The starting design is a nanobody (VHH) that sits across a mostly helical face of a bacterial toxin.

Target sequence: MAVYSLSSKAAADLDGIYEYTILHFGLEQARVYLLGLHERFEMLAKQPTQGRKADELAPGLRQLGHQSHIVFYLAKNDGIRIVRVLHHSMDVTRHV

Starting nanobody: EVQLVESGGGVVQPGRSLRLSCAASGFTVSRNGMHWVRQAPGKGLEWIGNIFIGGYKLYNPSLKSLVTISRDDSTNTLYLQMNSLRAEDTAIYYCARSNRITFDIGDFDYWGKGTLVTVSS

Predicted starting complex, target first:
């Protein structure tokens, strides 16, 4: 069965997204956004090639947009590992 | 048949810690969204937090510093660790499953019967 895992930095990214979204949009919107991200992670685990290759940032890296964020991940034998989840306005070369 | 059985409740003094268990059968906890919810006397349901399939935990911000959710895949059990308990934490504590992506408590498809925690000196 395909599964996903998060790096410690990706988990911290999600913490920040949750906190920011609560502050600016409320708890309900924050939970909806986090649920949507985890739906996307499950879909990517089933089909890791959905995101584009991002080898220019790191060997084997892939990326896929999700609303205001970009999900960076590595394909694994039975799923994926989420490396970072960064706002699309960020300079990814500084954070990946 | 899906079943959820909470345990570990009881009477505890203020300032103490307590760990609740939720033994699941008929499904695998690591393949479902799992939630803790509580209901204080005379109050509505209050969502405490959840754990996603990938292990990420999300908490009600008002309770985040007081609670920790974990699961043990080998025993198919969900846990709620509660610290620095106060009288207002007196409630029936439920575990619940969501087998679709949802944040609506009304959409959780299976619930335990609950375990009572009474915080009293």
């Amino acid at each position: 069965m395909a599964v996903y895992s998060l790096s410690s930095k990706a988990a911290a990214d999600l913490d920040g997204i949750y906190e920011y979204t609560i502050l600016h949009f409320g708890l309900e919107q924050a939970r909806v956004y986090l649920l949507g991200l985890h739906e996307r992670f499950e879909m990517l685990a089933k089909q890791p090639t959905q995101g584009r290759k991002a080898d220019e940032l790191a060997p084997g890296l892939r990326q896929l947009g999700h609303q205001s964020h970009i999900v960076f991940y590595l394909a694994k034998n039975d799923g994926i590992r989420i490396v970072r989840v960064l706002h699309h306005s960020m300079d990814v070369t500084r954070h990946v | 048949e899906v079943q959820l059985v909470e345990s570990g409740g009881g009477v505890v003094q203020p300032g103490r810690s307590l760990r609740l268990s939720c033994a699941a059968s008929g499904f695998t906890v690591s393949r479902n969204g799992m939630h803790w919810v509580r209901q204080a006397p005379g109050k509505g349901l209050e969502w405490i937090g959840n754990i996603f399939i990938g292990g990420y935990k999300l908490y009600n911000p008002s309770l985040k510093s007081l609670v920790t959710i974990s699961r043990d895949d080998s025993t198919n059990t969900l846990y709620l660790q509660m610290n620095s308990l106060r009288a207002e934490d007196t409630a029936i504590y439920y575990c619940a499953r969501s087998n679709r992506i949802t944040f609506d408590i009304g959409d959780f498809d299976y619930w335990g019967k609950g375990t009572l925690v009474t915080v009293s000196s």

Numbering is sequential along each chain and follows no antibody scheme. In CDR2, F52 rests on target L34, L35 and H38, and L58 on target Y18 and L34. Binder Y56 lies against target A11, L14 and H38 and hydrogen-bonds to D15. In CDR3, I101 and F103 cover the helix around target L35. Framework W47, P61 and K64 also reach the toxin.

All structures and binding effects here are computed, and none has been tested experimentally.

## Variant 1: G54K

G54K is predicted to bind far worse than the start, which remains the current lead. The glycine backbone hydrogen-bonds to target Y4, whereas the lysine variant has no reliable pose. A long side chain may hinder that close approach to the target's strand.

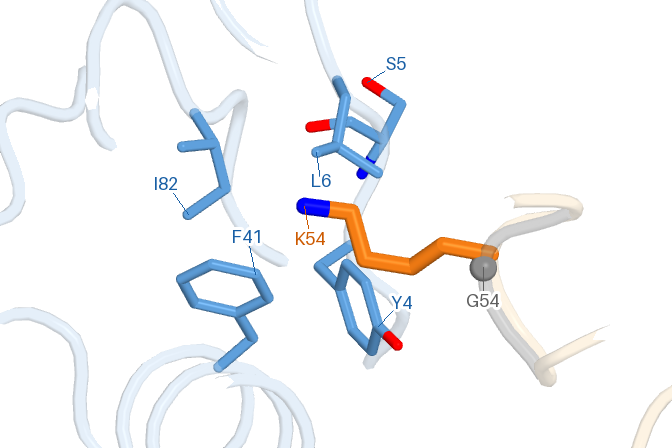
G54K overlaid on the earlier pose near target Y4, S5 and L6, with the old residue gray, the new orange and the target blue. The close-ups each come from a single predicted structure, whose polar contacts are dashed; the text counts only contacts that most of the models share.

## Variant 2: T102V

T102V ranks far worse. Threonine only grazes target L35, and the valine variant cannot be placed with confidence. The contacts do not explain so large a loss.

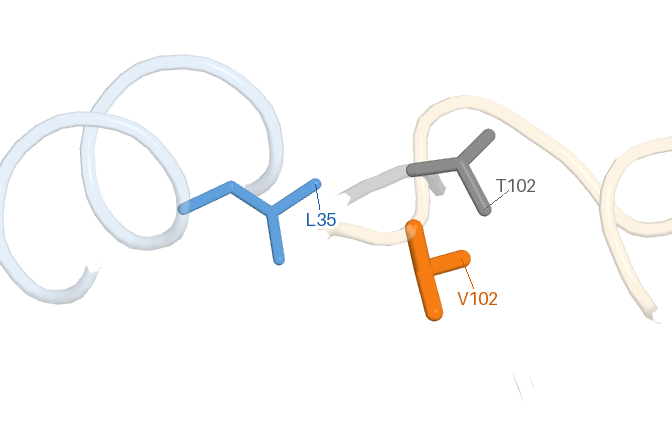
T102V overlaid on the earlier pose beside target L35.

## Variant 3: N32S, Y56E, I101V

With N32S, Y56E and I101V together, predicted affinity decreases sharply. Binder N32 has no stable contact, Y56 bonds to target D15, and I101 touches target L35 and E39. Glutamate could repel D15, but no dependable pose emerges and the edits' effects cannot be separated.

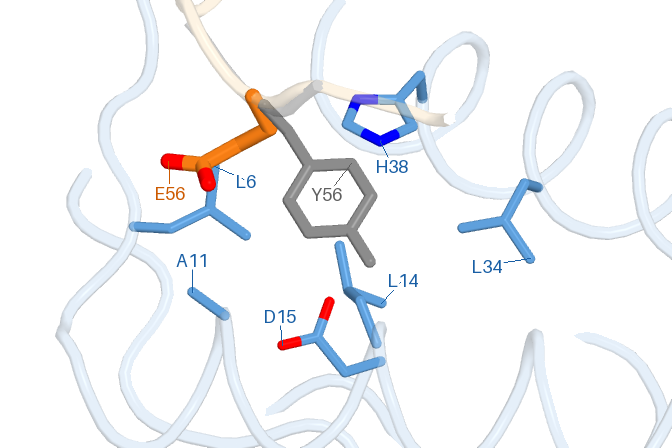
Y56E overlaid on the earlier pose near target L14, D15 and H38.

## Variant 4: G54L, L58I, F103M

The combination of G54L, L58I and F103M is computed to be strongly unfavorable. It alters the glycine beside target Y4, the leucine against target Y18 and L34, and the ring covering target E28, R31, V32 and L35. The resulting pose is uncertain, and any of these changes could be responsible.

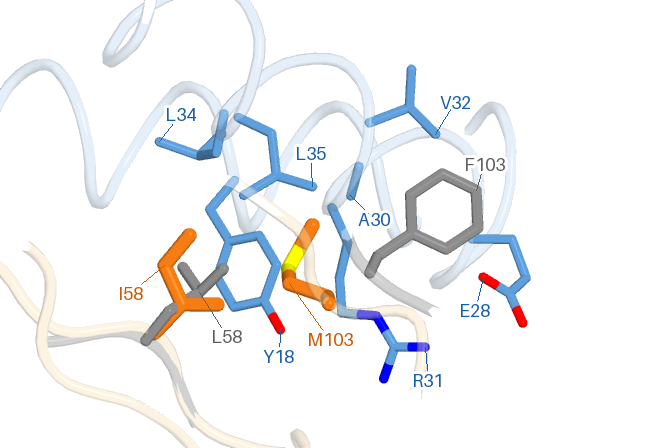
F103M and L58I overlaid on the earlier pose near target Y18, R31, L34 and L35.

## Variant 5: Y56F

Y56F is far inferior by the score. Tyrosine hydrogen-bonds to both the backbone and side chain of target D15, while phenylalanine lacks the hydroxyl and yields no trustworthy pose. A ring this large may need a polar anchor to sit well here.

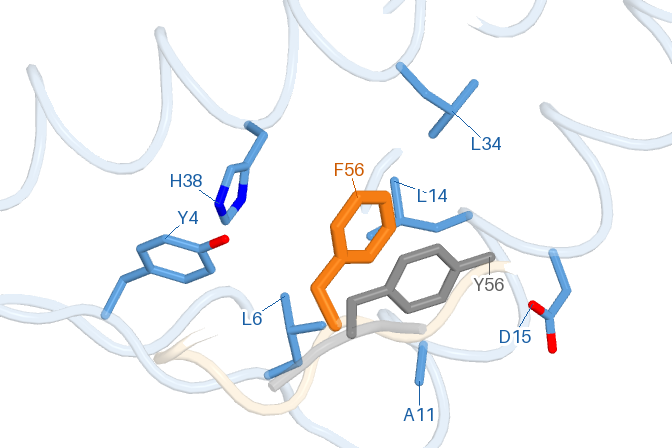
Y56F near target A11, L14, D15 and H38.

## Variant 6: Y56T

Predicted affinity decreases steeply with Y56T. No clear binding mode is found. Threonine keeps a hydroxyl, but is probably too short to reach target D15 or replace the ring's packing against L14 and H38.

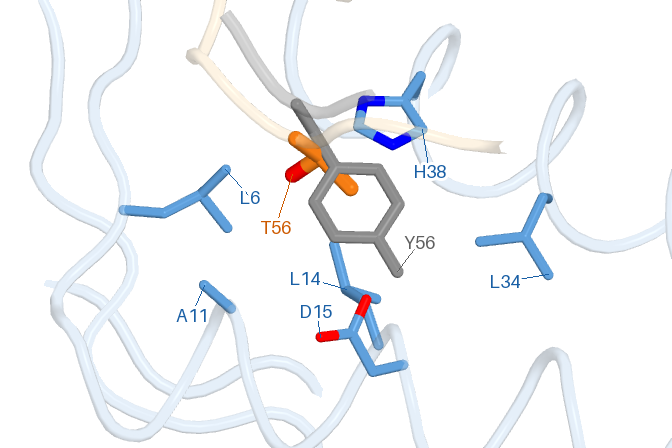
Y56T beside target L14, D15 and H38.

## Variant 7: F52T

F52T is predicted to bind much worse. Phenylalanine covers target L34, L35 and H38, and the variant's placement is unresolved. A small polar residue likely leaves this largely hydrophobic patch poorly covered.

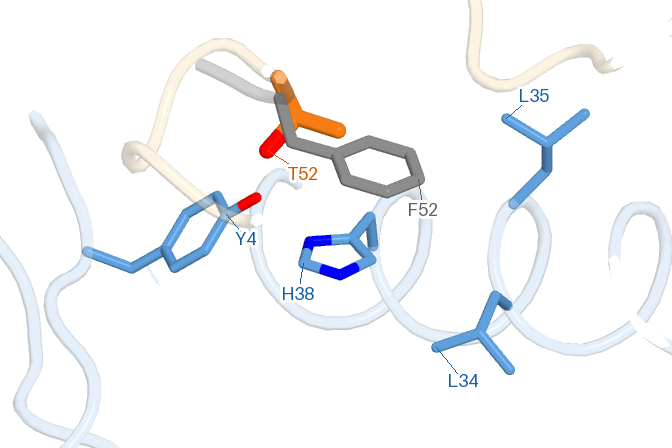
F52T overlaid on the earlier pose near target L34, L35 and H38.

## Variant 8: Y56Q

Y56Q also ranks far worse. Glutamine can form hydrogen bonds, yet gives no convincing pose. Its flexible amide may be a poor substitute for a ring that both packs against target L14 and bonds to D15.

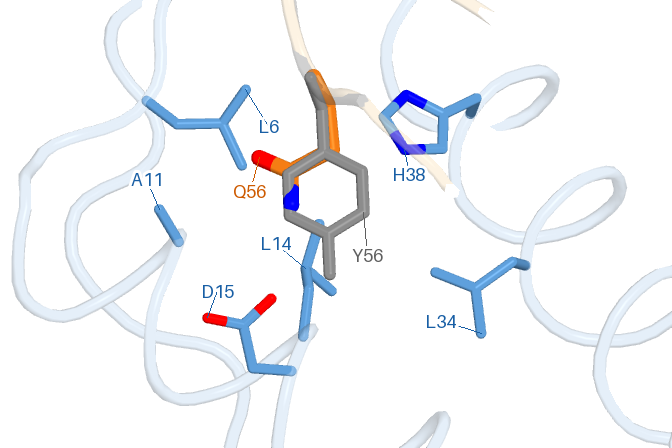
Y56Q overlaid on the earlier pose near target L14, D15 and H38.

## Variant 9: I53Q

I53Q is computed to be unfavorable, so the start is still the current lead. Isoleucine only brushes target Y4 and E42, and the glutamine variant has no reliable placement, leaving the cause unclear.

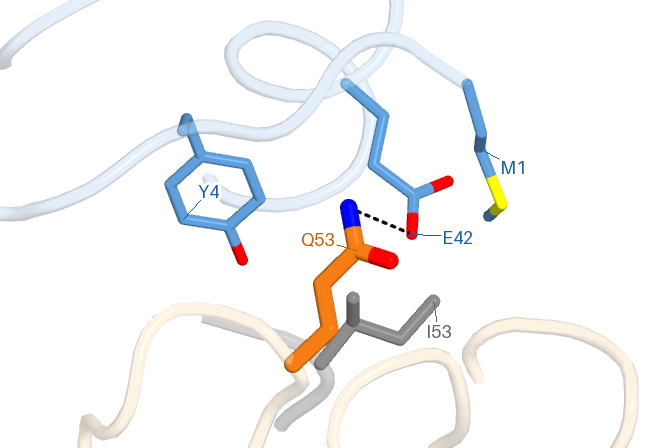
I53Q near target M1, Y4 and E42.

## Variant 10: I53P, Y56L, I101V

The variant carrying I53P, Y56L and I101V is predicted to bind better and becomes the current lead. Binder P53 now rests against target H38. L56 gives up the bonds to target D15 and packs against L14 and L34, while V101 retains contact with target L35 and E39. The F103 backbone loses its hydrogen bond to target R31.

Hydrophobic packing may compensate for the lost bonds, and proline may stiffen CDR2, but no single edit can be credited. All three carry forward.

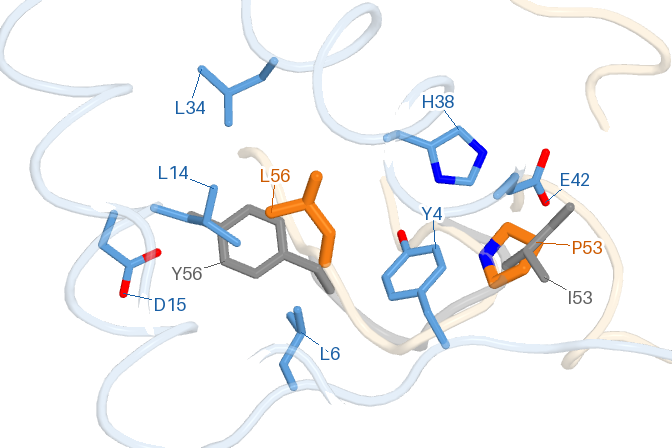
Y56L and I53P near target L14, L34 and H38.

## Variant 11: L56M

Predicted affinity increases with L56M, making this the current lead. Methionine keeps leucine's contacts with target L14 and L34 and adds L37, H38 and F41. Its longer, unbranched side chain seems to reach further into the hydrophobic groove between the helices. Since this is the only edit, the comparison directly favors methionine over leucine.

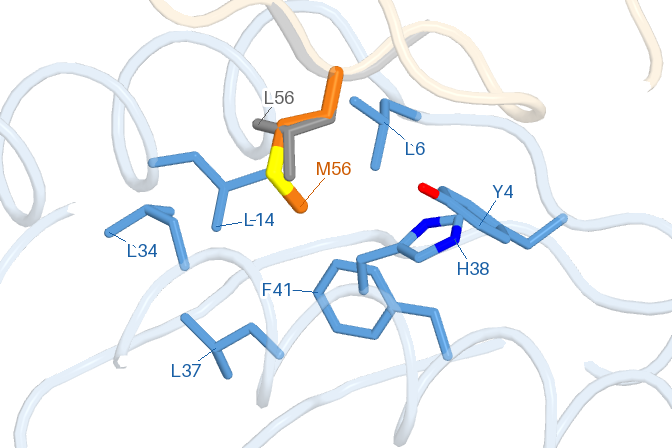
L56M among target L14, L34, L37, H38 and F41.

## Variant 12: M56H

M56H ranks about level with the current lead, which keeps methionine. Histidine drops target L34, L37 and F41, but touches L6, L14 and H38 and hydrogen-bonds to D15 and H38. Elsewhere, binder F52 gains contact with target L34, the G54 backbone bonds to target Y4, and P53 leaves target H38. The new interactions appear to offset the lost packing.

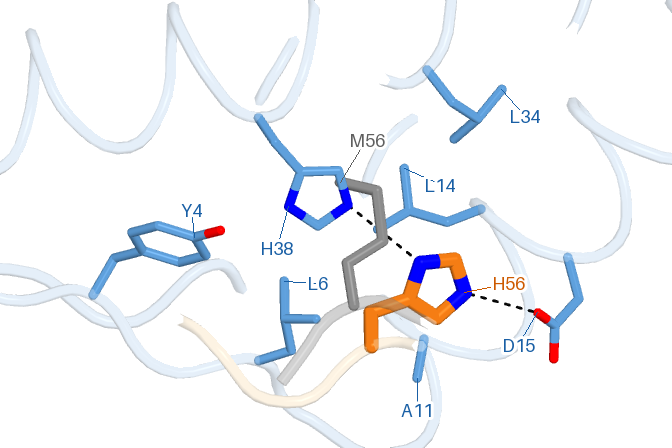
M56H near target L6, L14, D15 and H38.

## Variant 13: L58W

L58W is computed to be highly unfavorable. Leucine fits against target Y18 and L34, whereas tryptophan leaves the pose undetermined. The indole is plausibly too bulky for that space.

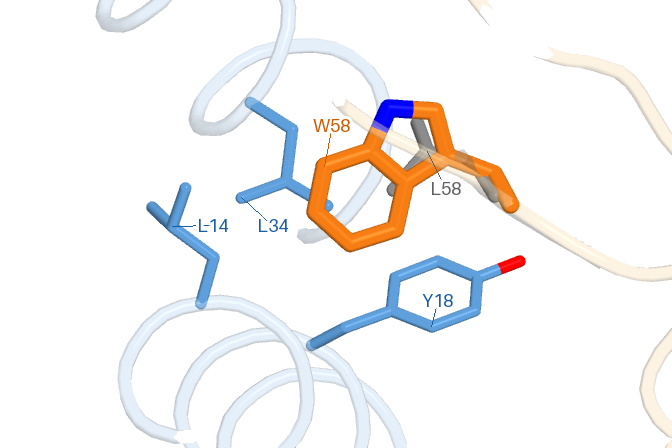
L58W beside target L14, Y18 and L34.

## Variant 14: V101D

V101D is superior by the score and joins the current lead. Before the edit, valine touches target L35 and H38. Aspartate keeps the L35 contact but sits close to target E39 and E42. Those like charges would ordinarily repel, so the contacts do not account for the gain.

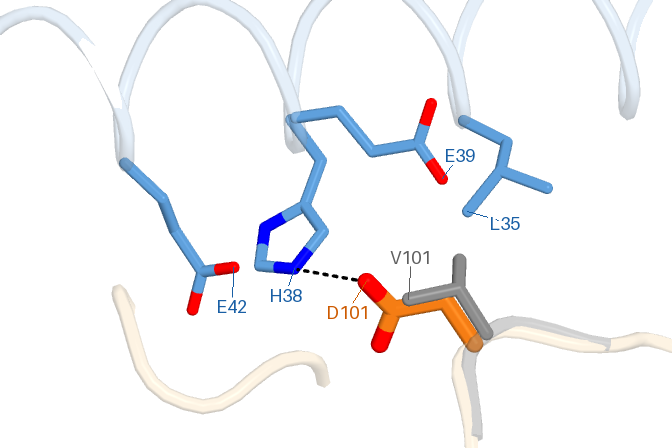
V101D near target L35, H38, E39 and E42.

## Variant 15: F103R

Predicted affinity is essentially unchanged by F103R, and the edit is not kept. Phenylalanine lies against target R31 and L35, while arginine forms a salt bridge with target E39. Binder W47 gains contact with target L27, and binder I105 with target E28 and R31. Meanwhile, M56 loses target F41, and D101 moves away from target L35 and E39. The gains and losses seem to balance.

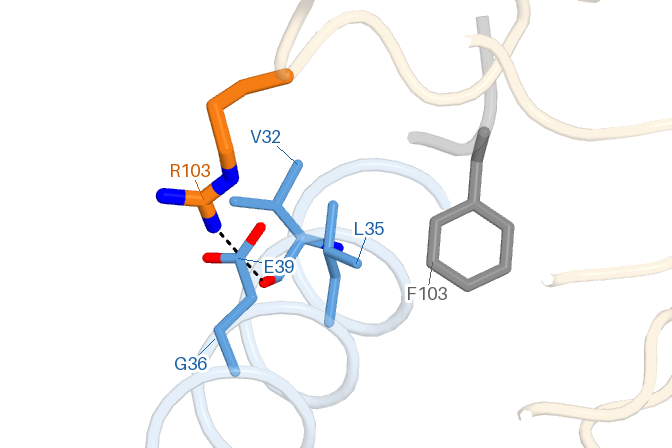
F103R near target L35 and E39, with the old binder overlaid on the new pose.

## Variant 16: M56Y

Restoring tyrosine with M56Y ranks worse than the current lead. The hydrogen bonds to target D15 return, but this position's contacts with target L34, L37 and F41 disappear. The nanobody shifts, improving F103's contact with target R31 and V32 while separating P53 from target H38 and breaking K64's salt bridge to target E19. The recovered bonds apparently do not repay those losses.

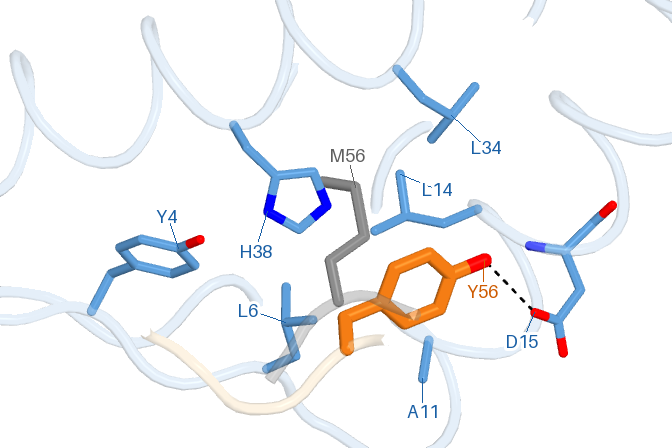
M56Y near target A11, L14, D15 and H38.

## Variant 17: M56E, N99S, D101V

Together, M56E, N99S and D101V are far inferior by the score. E56 touches target L14 and hydrogen-bonds to H38, but loses L34, L37 and F41. S99 skims target M1 where asparagine had no lasting contact, and V101 meets target L35 and E39. The pose also shifts, costing F52, P53 and P61 some packing. A charge in the groove is a plausible liability, though this variant also undoes the favorable V101D.

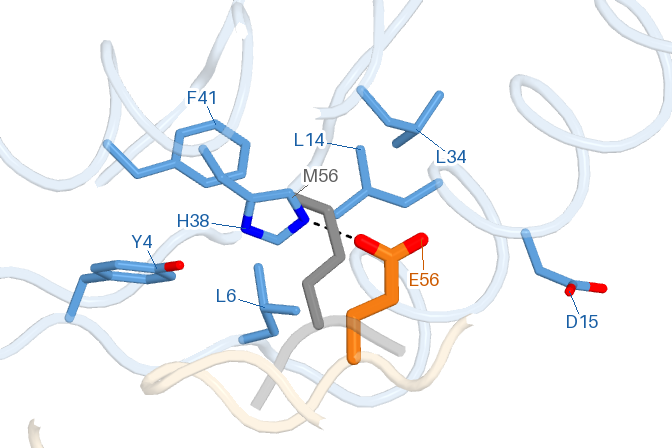
M56E near target L14, D15, H38 and F41.

## Variant 18: G54Y, M56F, F103E

With G54Y, M56F and F103E, the nanobody is predicted to bind far worse. Y54 lies along target V3, Y4 and S5, a stretch that glycine hardly contacts in the current lead. F56 keeps target L14 but trades methionine's other partners for L6, A11 and D15. E103 loses the packing on target R31 and L35, and the shifted pose breaks binder K64's salt bridge. The loss cannot be assigned to one edit.

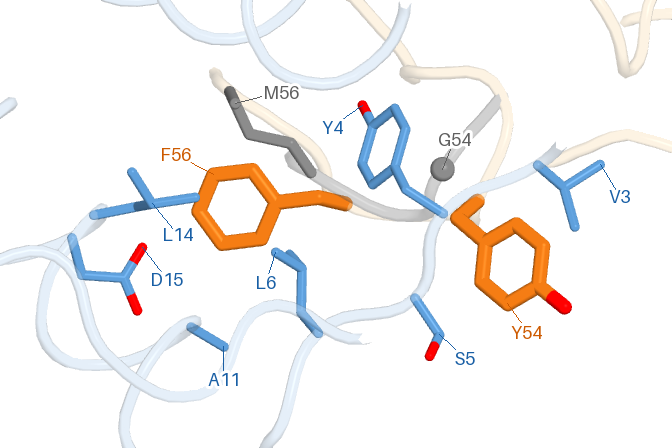
M56F and G54Y near target V3, Y4, S5, L6 and L14.

## What this target wants

The best design is variant 14, which carries I53P, Y56M and I101D relative to the start. It ranks far better than the start and has a confidently modeled interface.

Final sequence: EVQLVESGGGVVQPGRSLRLSCAASGFTVSRNGMHWVRQAPGKGLEWIGNIFPGGMKLYNPSLKSLVTISRDDSTNTLYLQMNSLRAEDTAIYYCARSNRDTFDIGDFDYWGKGTLVTVSS

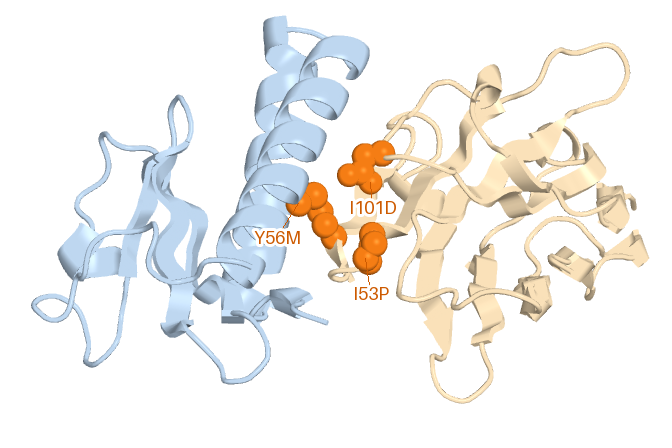
The final complex, with the target pale blue, the binder pale orange and the changed side chains as orange spheres.

The predictions favor a flexible hydrophobic residue at binder position 56, with methionine reaching target L14, L34, L37, H38 and F41. Histidine is a comparable polar option. Around it, they favor aromatic F52, modestly sized L58 and glycine at 54, while P53 is supported only as part of a combination. In CDR3, aspartate ranks above valine at 101 for unclear reasons, and position 103 accepts phenylalanine for packing or arginine for a salt bridge.

Supporting contacts, untested by direct edits, pair binder W47 with target R31, the Y59 backbone with target Y18, P61 with target I22 and L27, and K64 with target E19.

The predictions disfavor large side chains at 54, tryptophan at 58, threonine at 52, glutamine at 53 and valine at 102. At 56, they argue against threonine, glutamine and phenylalanine, and less directly against glutamate, which appears only alongside other edits.